Stepwise mutation of a minibinder against a cyanobacterial AA1-like protein

The target was an AA1-like domain-containing protein from Cyanophyceae.

Target sequence: MLLNSQHKIGIFLSCLATTTALNMPIASANPLDFRLHNHTRYTIVRIQVSDSRNTNWGPNLIQGNPLRPGEDTNINFNGPVNWCLFDIKAVFSDGDYGEKYEVNLCQITDFYFNP

Starting binder sequence: QLSLDDLVDRLSNAYIFYTQNFKLLKQGELTPEEVQEAIRQRRLKRQQASSDDDDSRSKHGSISYKQNDNSEIRKAIRSYLERLQ

Here is the predicted structure of the unmutated complex.
């Protein structure tokens, strides 16, 4: 009995499933990712995150998606991680702001602005 | 005046800052000039944040964060500082 065609297809599908299960990157967050929580009564219109070695604030990470009181959102990063200490700035709709320096984004899961 | 927790945070962050810079320097991903600049910028930022309290400002309340952290370096720093008492 020749099993080449079905055997090859079965082996191919099994290898793809196995390879996919073993080699598929888990759709996981970047180690720097965190959930941002706005527990204040003010809307956050800008979130900027900067490598602690740099004085420039980065781009607005919530451009077009202001974070209203009581809301939360994921802040996501791309690329390899070779640095863990970041400075974080939130700008509120009234022009006031909050800053926190040297946050270890490699170790946090959640970042809060509280009342 | 710094609490023990604040001092642990500051020393831990300093340790991470220098070790990561020197790791990147050793790997050829930073130049000595870039490391010197990073050190200078860190000093300037800490001078700007030179209140008695910490490295944070918020005019609309306070800032906190949740960690998955059982950091061995933080534990070692805390233990050392407690032995100095």
């Amino acid at each position: 009995m020749l099993l080449n065609s079905q055997h090859k297809i079965g082996i191919f599908l099994s290898c793809l499933a196995t390879t996919t299960a073993l080699n598929m990157p888990i759709a996981s967050a970047n180690p720097l990712d965190f959930r941002l929580h706005n527990h204040t009564r003010y809307t956050i219109v800008r979130i900027q995150v900067s490598d602690s070695r740099n004085t420039n604030w980065g781009p607005n990470l919530i451009q077009g998606n202001p974070l209203r009181p009581g809301e939360d959102t994921n802040i996501n990063f791309n690329g390899p991680v070779n640095w863990c200490l970041f400075d974080i700035k939130a700008v509120f709709s009234d022009g006031d702001y909050g800053e926190k320096y040297e946050v270890n984004l490699c170790q946090i899961t959640d970042f809060y602005f509280n009342p | 005046q710094l609490s023990l927790d604040d001092l642990v945070d500051r020393l831990s962050n300093a340790y991470i800052f220098y070790t990561q810079n020197f790791k990147l320097l050793k790997q050829g991903e930073l130049t000595p000039e870039e490391v010197q600049e990073a050190i200078r910028q860190r000093r300037l930022k800490r001078q700007q944040a030179s209140s008695d309290d910490d490295d944070s400002r918020s005019k609309h309340g306070s800032i906190s964060y949740k960690q998955n952290d059982n950091s061995e370096i933080r534990k070692a720093i805390r233990s050392y500082l407690e032995r100095l008492q």

All structures and changes in binding were computed rather than measured, and reflect how a prediction model judged each variant's interface.

Step 1. The binder received isoleucine in place of Phe17, lysine in place of Gln20 and lysine in place of Arg57. In helix 1, Phe17 had rested on target Arg53 and Trp83, and Gln20 had hydrogen-bonded to the target's Cys84 backbone; loop residue Arg57 had formed a salt bridge with target Glu99. Predicted binding was far weaker, and the starting design remained the incumbent. No reliable pose emerged to show which mutation was responsible.

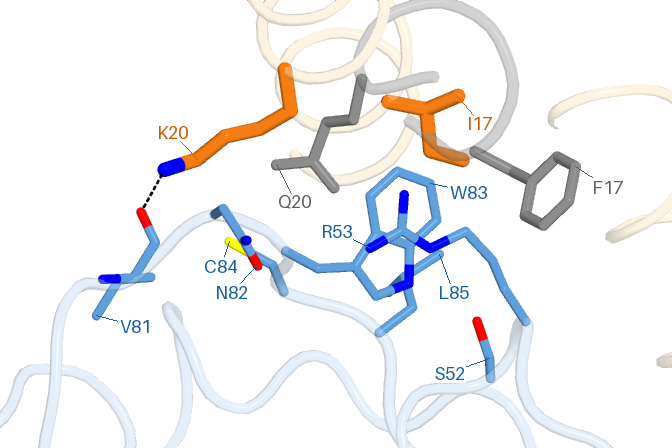
Lysine in place of Gln20 and isoleucine in place of Phe17 near target Arg53, Trp83 and Cys84, with old side chains gray, new ones orange and target residues blue. These views use one predicted model apiece and draw its polar contacts as dashes; the text goes by what most predictions agree on, which may be fewer bonds.

Step 2. Alanine was put in place of Asn21 in helix 1, with glutamate in place of Lys59 and phenylalanine in place of His60 in the loop before the binder's strand. Asn21 had touched target Trp83, Lys59 target Asp96, and His60 target Tyr42, Phe92, Asp94 and Asp96. The modelled interaction got stronger, and this variant became the incumbent. Phe60 lay against target Phe92, Gly98, Glu99 and Phe113, Ala21 stayed on Trp83, and Glu59 sat near the like charge of Asp96. More hydrophobic packing may have helped, but no mutation was tested alone.

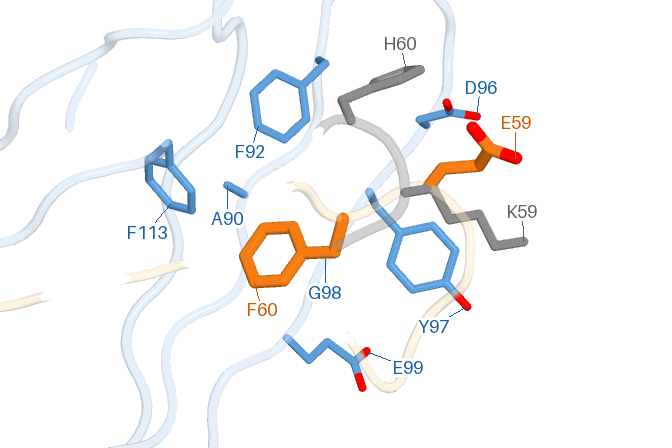
Phenylalanine in place of His60 and glutamate in place of Lys59 near target Phe92, Asp96 and Phe113, with the old binder superimposed on the new pose.

Step 3. Leucine was tried in place of Ala21, which lay against target Trp83. The mutation was predicted to improve binding and was carried forward. Leu21 kept the same partner, so its larger hydrophobic side chain probably covered the indole ring more fully.

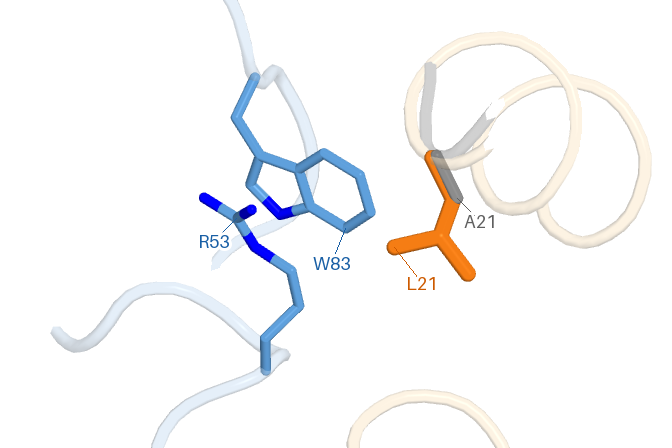
Leucine in place of Ala21, beside target Arg53 and Trp83.

Step 4. This step put asparagine in place of loop residue Ser56 and, around the end of the strand, histidine in place of Gln67 and lysine in place of Asn68. Ser56 had no lasting target contact, while the other two had only grazed the target around Gln107. The set was predicted to be advantageous and joined the incumbent. Lys68 hydrogen-bonded to the backbones of target Pro31, Cys106 and Gln107 and lay along Cys106 to Thr109. His67 packed against target Gln107, and Asn56 brushed target Tyr97. Lysine's reach and its ability to bond to backbone carbonyls offer a plausible explanation, though its share was not isolated.

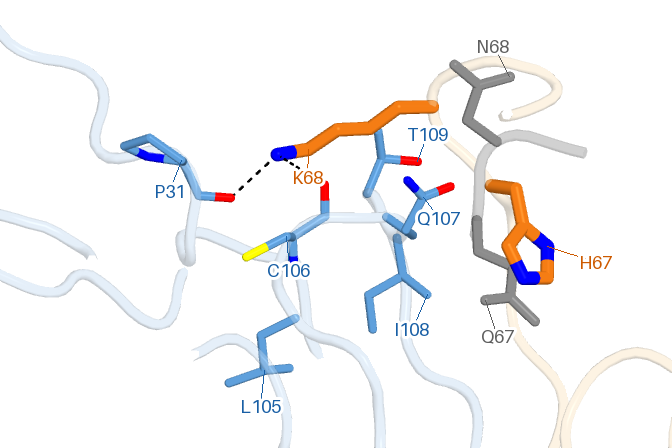
Lysine in place of Asn68 and histidine in place of Gln67 near target Pro31 and Cys106 to Thr109, with the old binder superimposed on the new pose.

Step 5. Glutamate went in place of Gln20, histidine in place of Lys45 and asparagine in place of Ser58. Gln20 had bonded to target Cys84 and loop residue Ser58 to target Asp96; Lys45, in helix 2, had paired with target Asp87 and bonded to the Ser52 and Asn54 backbones. The modelled interaction got much weaker, and the variant was dropped. All these polar links disappeared, leaving Glu20 on target Trp83 and His45 on target Tyr101. Histidine was probably too short and too weakly charged to replace lysine, although the other losses may also have counted.

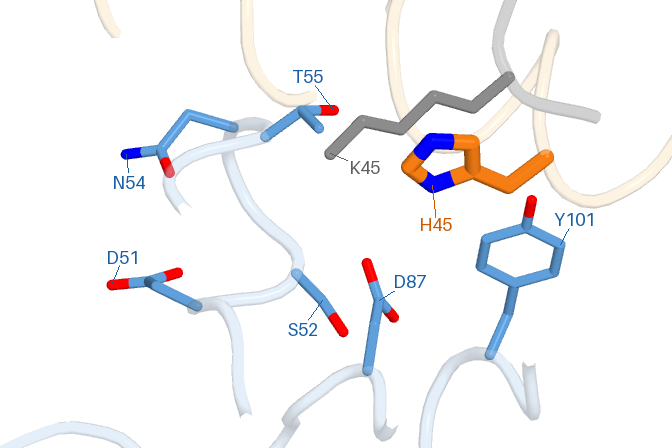
Histidine in place of Lys45, with target Ser52, Asn54, Asp87 and Tyr101.

Step 6. The mutations were tyrosine in place of Glu59, methionine in place of Gly61 and valine in place of Ser64. Glu59 had contacted target Tyr42, Phe92 and Asp96. In the strand, Gly61 had made backbone bonds with target Asn114 and Pro115, and Ser64 had bonded to target Tyr112 and Asn114. Together they were predicted to be severely damaging and were not kept. The binder could not be placed with confidence, so disturbed strand pairing is only a possible cause.

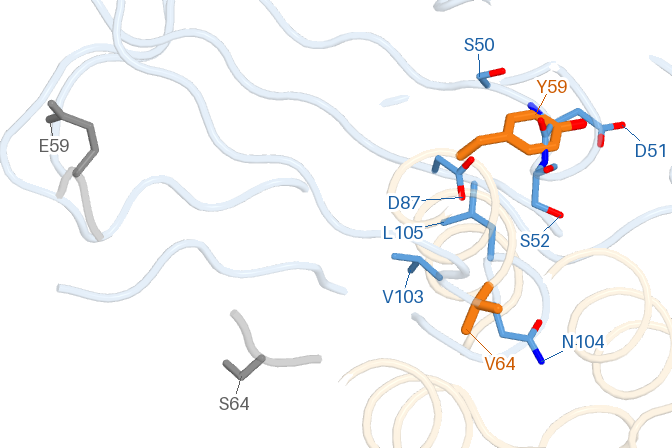
Tyrosine in place of Glu59 and valine in place of Ser64, overlaid on the earlier pose, with target Ser50 to Ser52, Asp87 and Val103 to Leu105.

Step 7. Leucine was introduced in place of Phe17, glycine in place of Gln20 and arginine in place of Lys45. Phe17 and Gln20 had covered target Trp83 to Leu85, and Lys45 had paired with target Asp87. Predicted binding fell sharply, leaving the incumbent unchanged. No dependable pose was found. Glycine may have loosened helix 1 as well as removing a hydrogen bond, and arginine could not be judged separately.

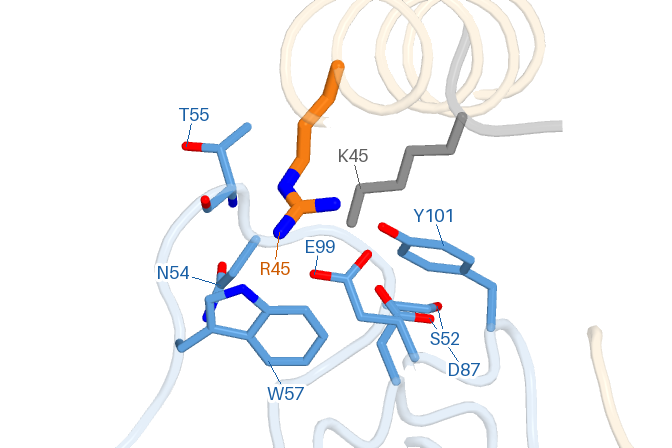
Arginine in place of Lys45, overlaid on the earlier pose, near target Ser52, Asn54 and Asp87.

Step 8. The binder took glutamate in place of Leu24, lysine in place of Glu59 and glutamine in place of Ser71. Leu24, in helix 1, had covered target Asn82 and Trp83, Glu59 had sat near target Asp94 and Asp96, and loop residue Ser71 had grazed target Gln107. The combination was predicted to impair binding and was set aside. Yet Lys59 formed salt bridges with both aspartates, Glu24 formed one with target Arg53, and Gln71 packed against Gln107. Losing the leucine's cover of Trp83 may have outweighed these new charge pairs.

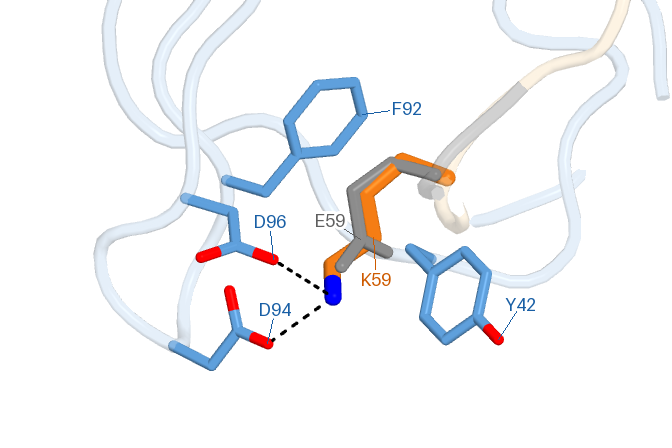
Lysine in place of Glu59, with target Tyr42, Phe92, Asp94 and Asp96.

Step 9. Arginine alone was tested in place of Gln20, which had touched target Trp83 and Cys84 and hydrogen-bonded to the latter's backbone. The modelled interaction got far weaker, so glutamine stayed. Arg20 still met Trp83 but lost Cys84, suggesting that this site depends on a neutral amide of suitable length to meet the backbone.

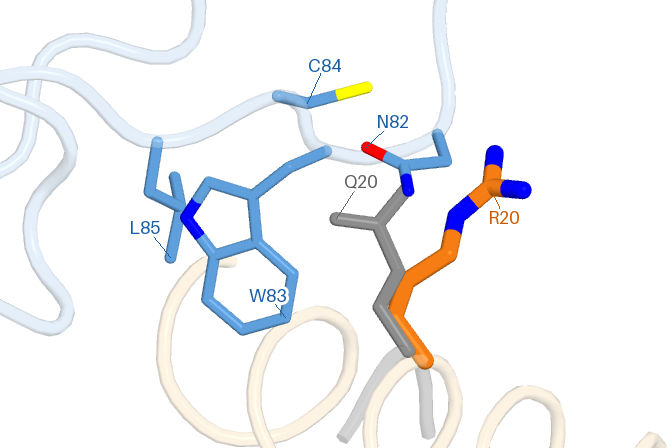
Arginine in place of Gln20, beside target Asn82 to Leu85.

Step 10. Tyrosine was put in place of Asn13, glutamate in place of Gln41 and isoleucine in place of Asn56. Asn13, in helix 1, had touched target Leu85 and bonded to the Glu102 backbone; Gln41, in helix 2, had rested on target Thr55; Asn56 had skimmed target Tyr97. Predicted binding was much weaker, and the incumbent stood. There was no trustworthy pose, but a bulky ring at position 13 may have been unable to reproduce the small amide's bond.

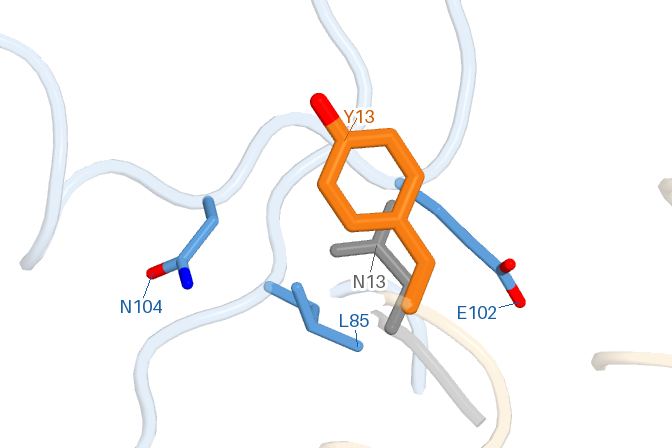
Tyrosine in place of Asn13, near target Leu85, Glu102 and Asn104.

Step 11. Leucine went in place of Ala49, a helix 2 residue lying against target Tyr101. The mutation was predicted to be tolerated, with no clear gain, and was not adopted. Leu49 met the same tyrosine, which suggests room for bulk but no further partner within reach.

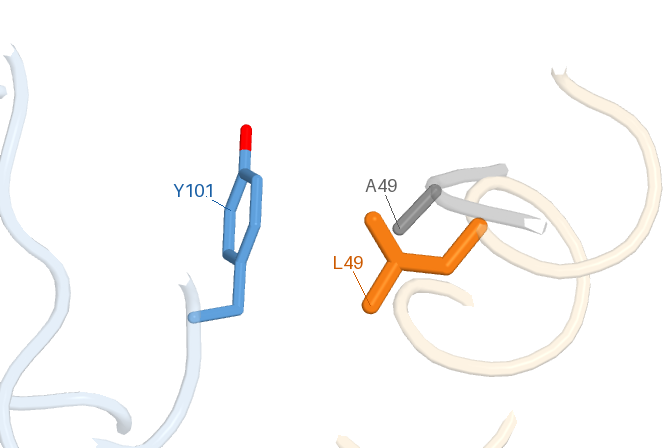
Leucine in place of Ala49, beside target Tyr101.

Step 12. This variant had phenylalanine in place of Leu7, threonine in place of Ser62 and asparagine in place of Lys68. Leu7, in helix 1, had made no persistent target contact, strand residue Ser62 had bonded to target Asn114, and Lys68 had engaged target Pro31 and Cys106 to Thr109. The modelled interaction got weaker, and none of the mutations was kept. Thr62 retained only the backbone pairing with Asn114, while Asn68 lost Pro31, Ile108 and Thr109. This fitted a need for length at position 68, although the bond lost at position 62 could also have mattered.

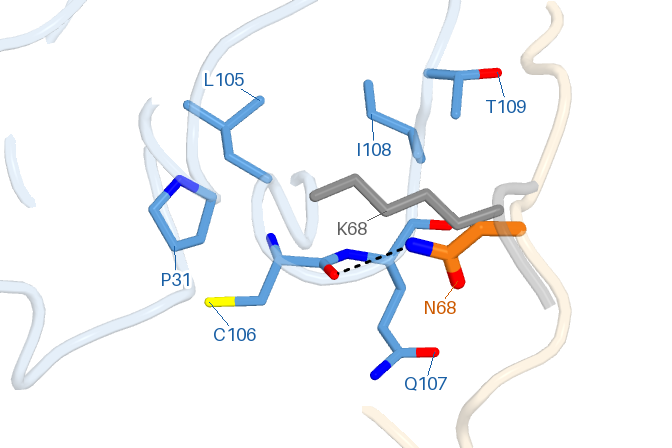
Asparagine in place of Lys68, with target Pro31 and Leu105 to Thr109.

Step 13. Histidine was tried in place of Asn13, lysine in place of Leu24 and alanine in place of Ser71. Asn13 had bonded to the backbone of target Glu102, Leu24 had covered target Asn82 and Trp83, and Ser71 had brushed target Gln107. The set was predicted to impair binding greatly and was discarded. Without a reliable pose the cause stayed open, though positions 13 and 24 had each featured in an earlier loss.

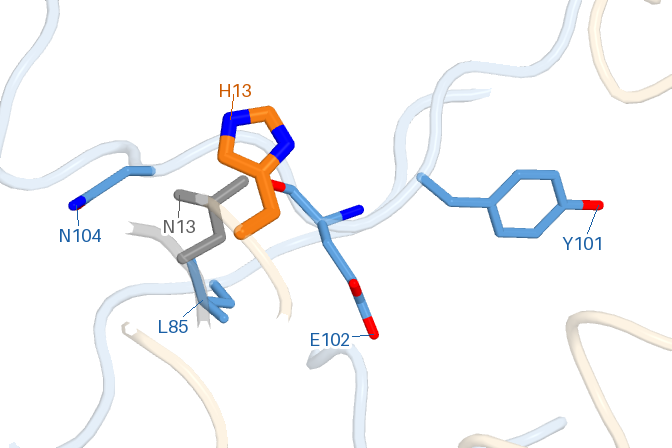
Histidine in place of Asn13, near target Leu85, Tyr101 and Glu102.

Step 14. The binder received tyrosine in place of Leu24, histidine in place of Arg42 and glutamine in place of Lys45. Leu24 had lain on target Asn82 and Trp83, while Arg42 and Lys45 had tied helix 2 to target Glu102 and Asp87, respectively. Far weaker predicted binding left the incumbent in place. The pose was uncertain, but removing two positive charges that faced acidic residues was a likely contributor.

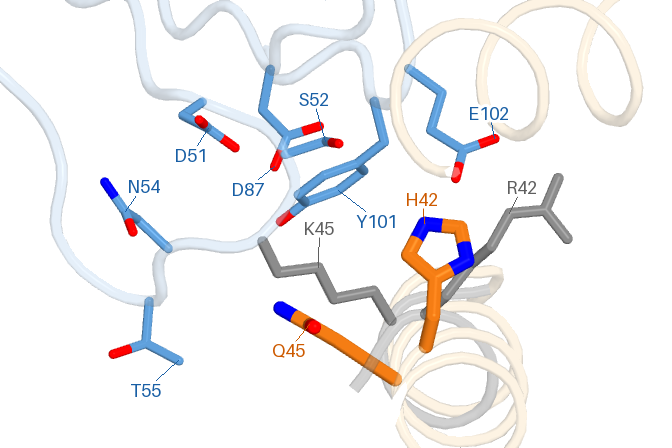
Glutamine in place of Lys45 and histidine in place of Arg42, overlaid on the earlier pose, near target Asp87 and Glu102.

Step 15. Methionine was put in place of Glu59, which had packed against target Tyr42 and Phe92 close to the negative charges of Asp94 and Asp96. Predicted binding was essentially unchanged, and glutamate was retained. Met59 kept the packing, added target Tyr97 and removed the like-charge pairing, so that repulsion apparently cost little.

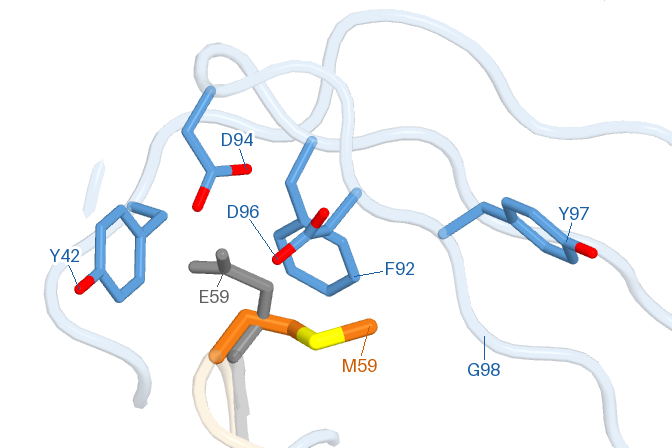
Methionine in place of Glu59, with target Tyr42, Phe92, Asp96 and Tyr97.

Step 16. Isoleucine was tested in place of Phe60, which had contacted target Phe92, Gly98 and Phe113. The modelled interaction stayed about level, and the incumbent was kept. Ile60 lay on target Tyr42 instead, and binder Glu59 lost its contacts with target Tyr42 and Phe92. The loop seemed able to rearrange, making an aromatic ring here dispensable.

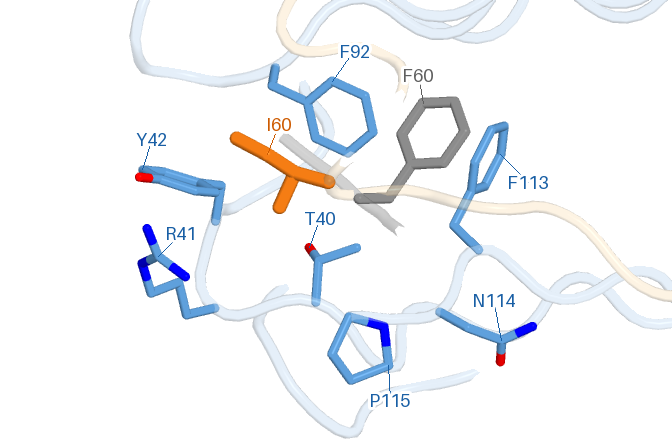
Isoleucine in place of Phe60, near target Tyr42, Phe92 and Phe113.

Step 17. Phenylalanine went in place of Leu30, isoleucine in place of Lys45 and glutamine in place of Ser62. Leu30, between the first two helices, had grazed target Arg53; Lys45 had bonded to target Ser52, Asn54 and Asp87, and Ser62 to target Asn114. The mutations were predicted to be highly damaging and were rejected. Phe30 packed against Arg53 and Gln62 kept its backbone pairing, but Ile45 touched only target Tyr101. As in step 5, loss of the lysine's polar network was a probable factor.

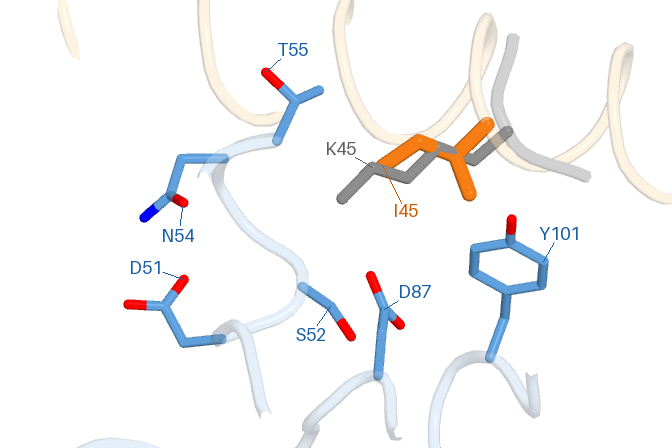
Isoleucine in place of Lys45, with target Ser52, Asn54, Asp87 and Tyr101.

Step 18. Glycine was introduced in place of Ala49, glutamine in place of Ile63 and proline in place of Ser71. Ala49 had touched target Tyr101, strand residue Ile63 had lain against target Lys100, Phe111 and Phe113, and Ser71 had skimmed target Gln107. The modelled interaction got much weaker, and the variant was dropped. The binder shifted, with Gln63 meeting target Ile108 and Phe111, Gly49 scarcely reaching the target and Pro71 making no stable contact. A polar side chain probably suited the aromatic patch poorly, though glycine and proline may also have altered the backbone.

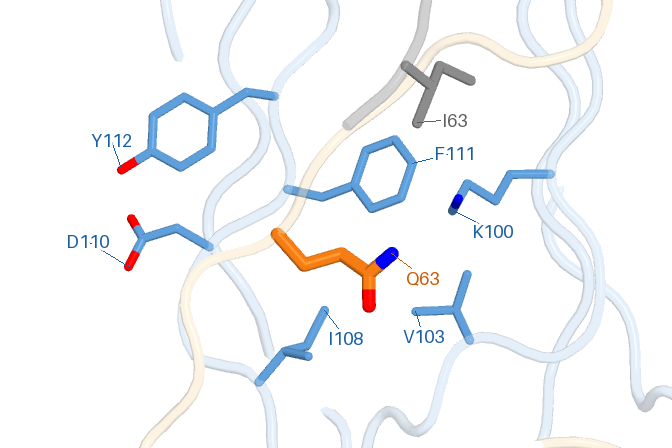
Glutamine in place of Ile63 near target Lys100, Ile108 and Phe111, with the old binder superimposed on the new pose.

The best design was the one produced in step 4, carrying Leu21, Asn56, Glu59, Phe60, His67 and Lys68. Its predicted binding was far stronger than that of the starting design, and its interface was modelled with confidence.

Final binder sequence: QLSLDDLVDRLSNAYIFYTQLFKLLKQGELTPEEVQEAIRQRRLKRQQASSDDDDNRSEFGSISYKHKDNSEIRKAIRSYLERLQ

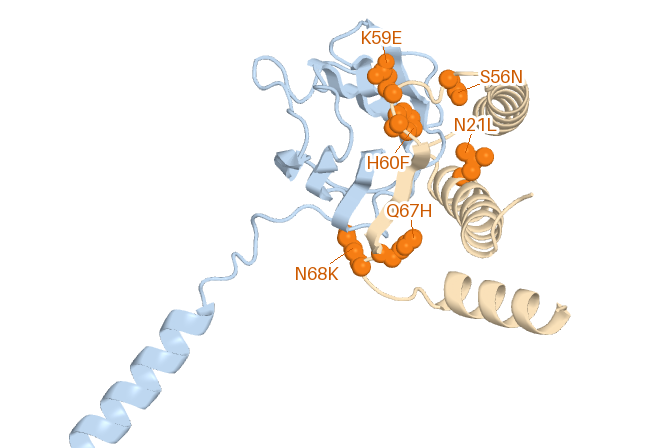
The whole final complex, with the target pale blue, the binder pale orange and side chains that differ from the start as orange spheres.

The predictions favor a binder that holds this target with two helices and a strand. On helix 1, they favor hydrophobic cover of target Trp83 by Phe17, Leu21 and Leu24, with the amides Asn13 and Gln20 bonding to the target backbone. On helix 2, they favor the positive charges of Arg42 and Lys45 opposite target Glu102 and Asp87. The favored strand pairs with the target backbone between Thr109 and Pro115, sets hydrophobic Ile63 and Tyr65 against target Phe111, and is followed by the long Lys68. Of these preferences, only those at positions 20 and 21 rest on single mutations.

Binder positions 49, 59 and 60 each accepted another hydrophobic side chain with little predicted effect. The changes to avoid, on this modelling, are replacing Gln20 or Lys45, even with similar residues, enlarging Asn13, putting a polar group at position 63, and trading packing on target Trp83 for extra salt bridges.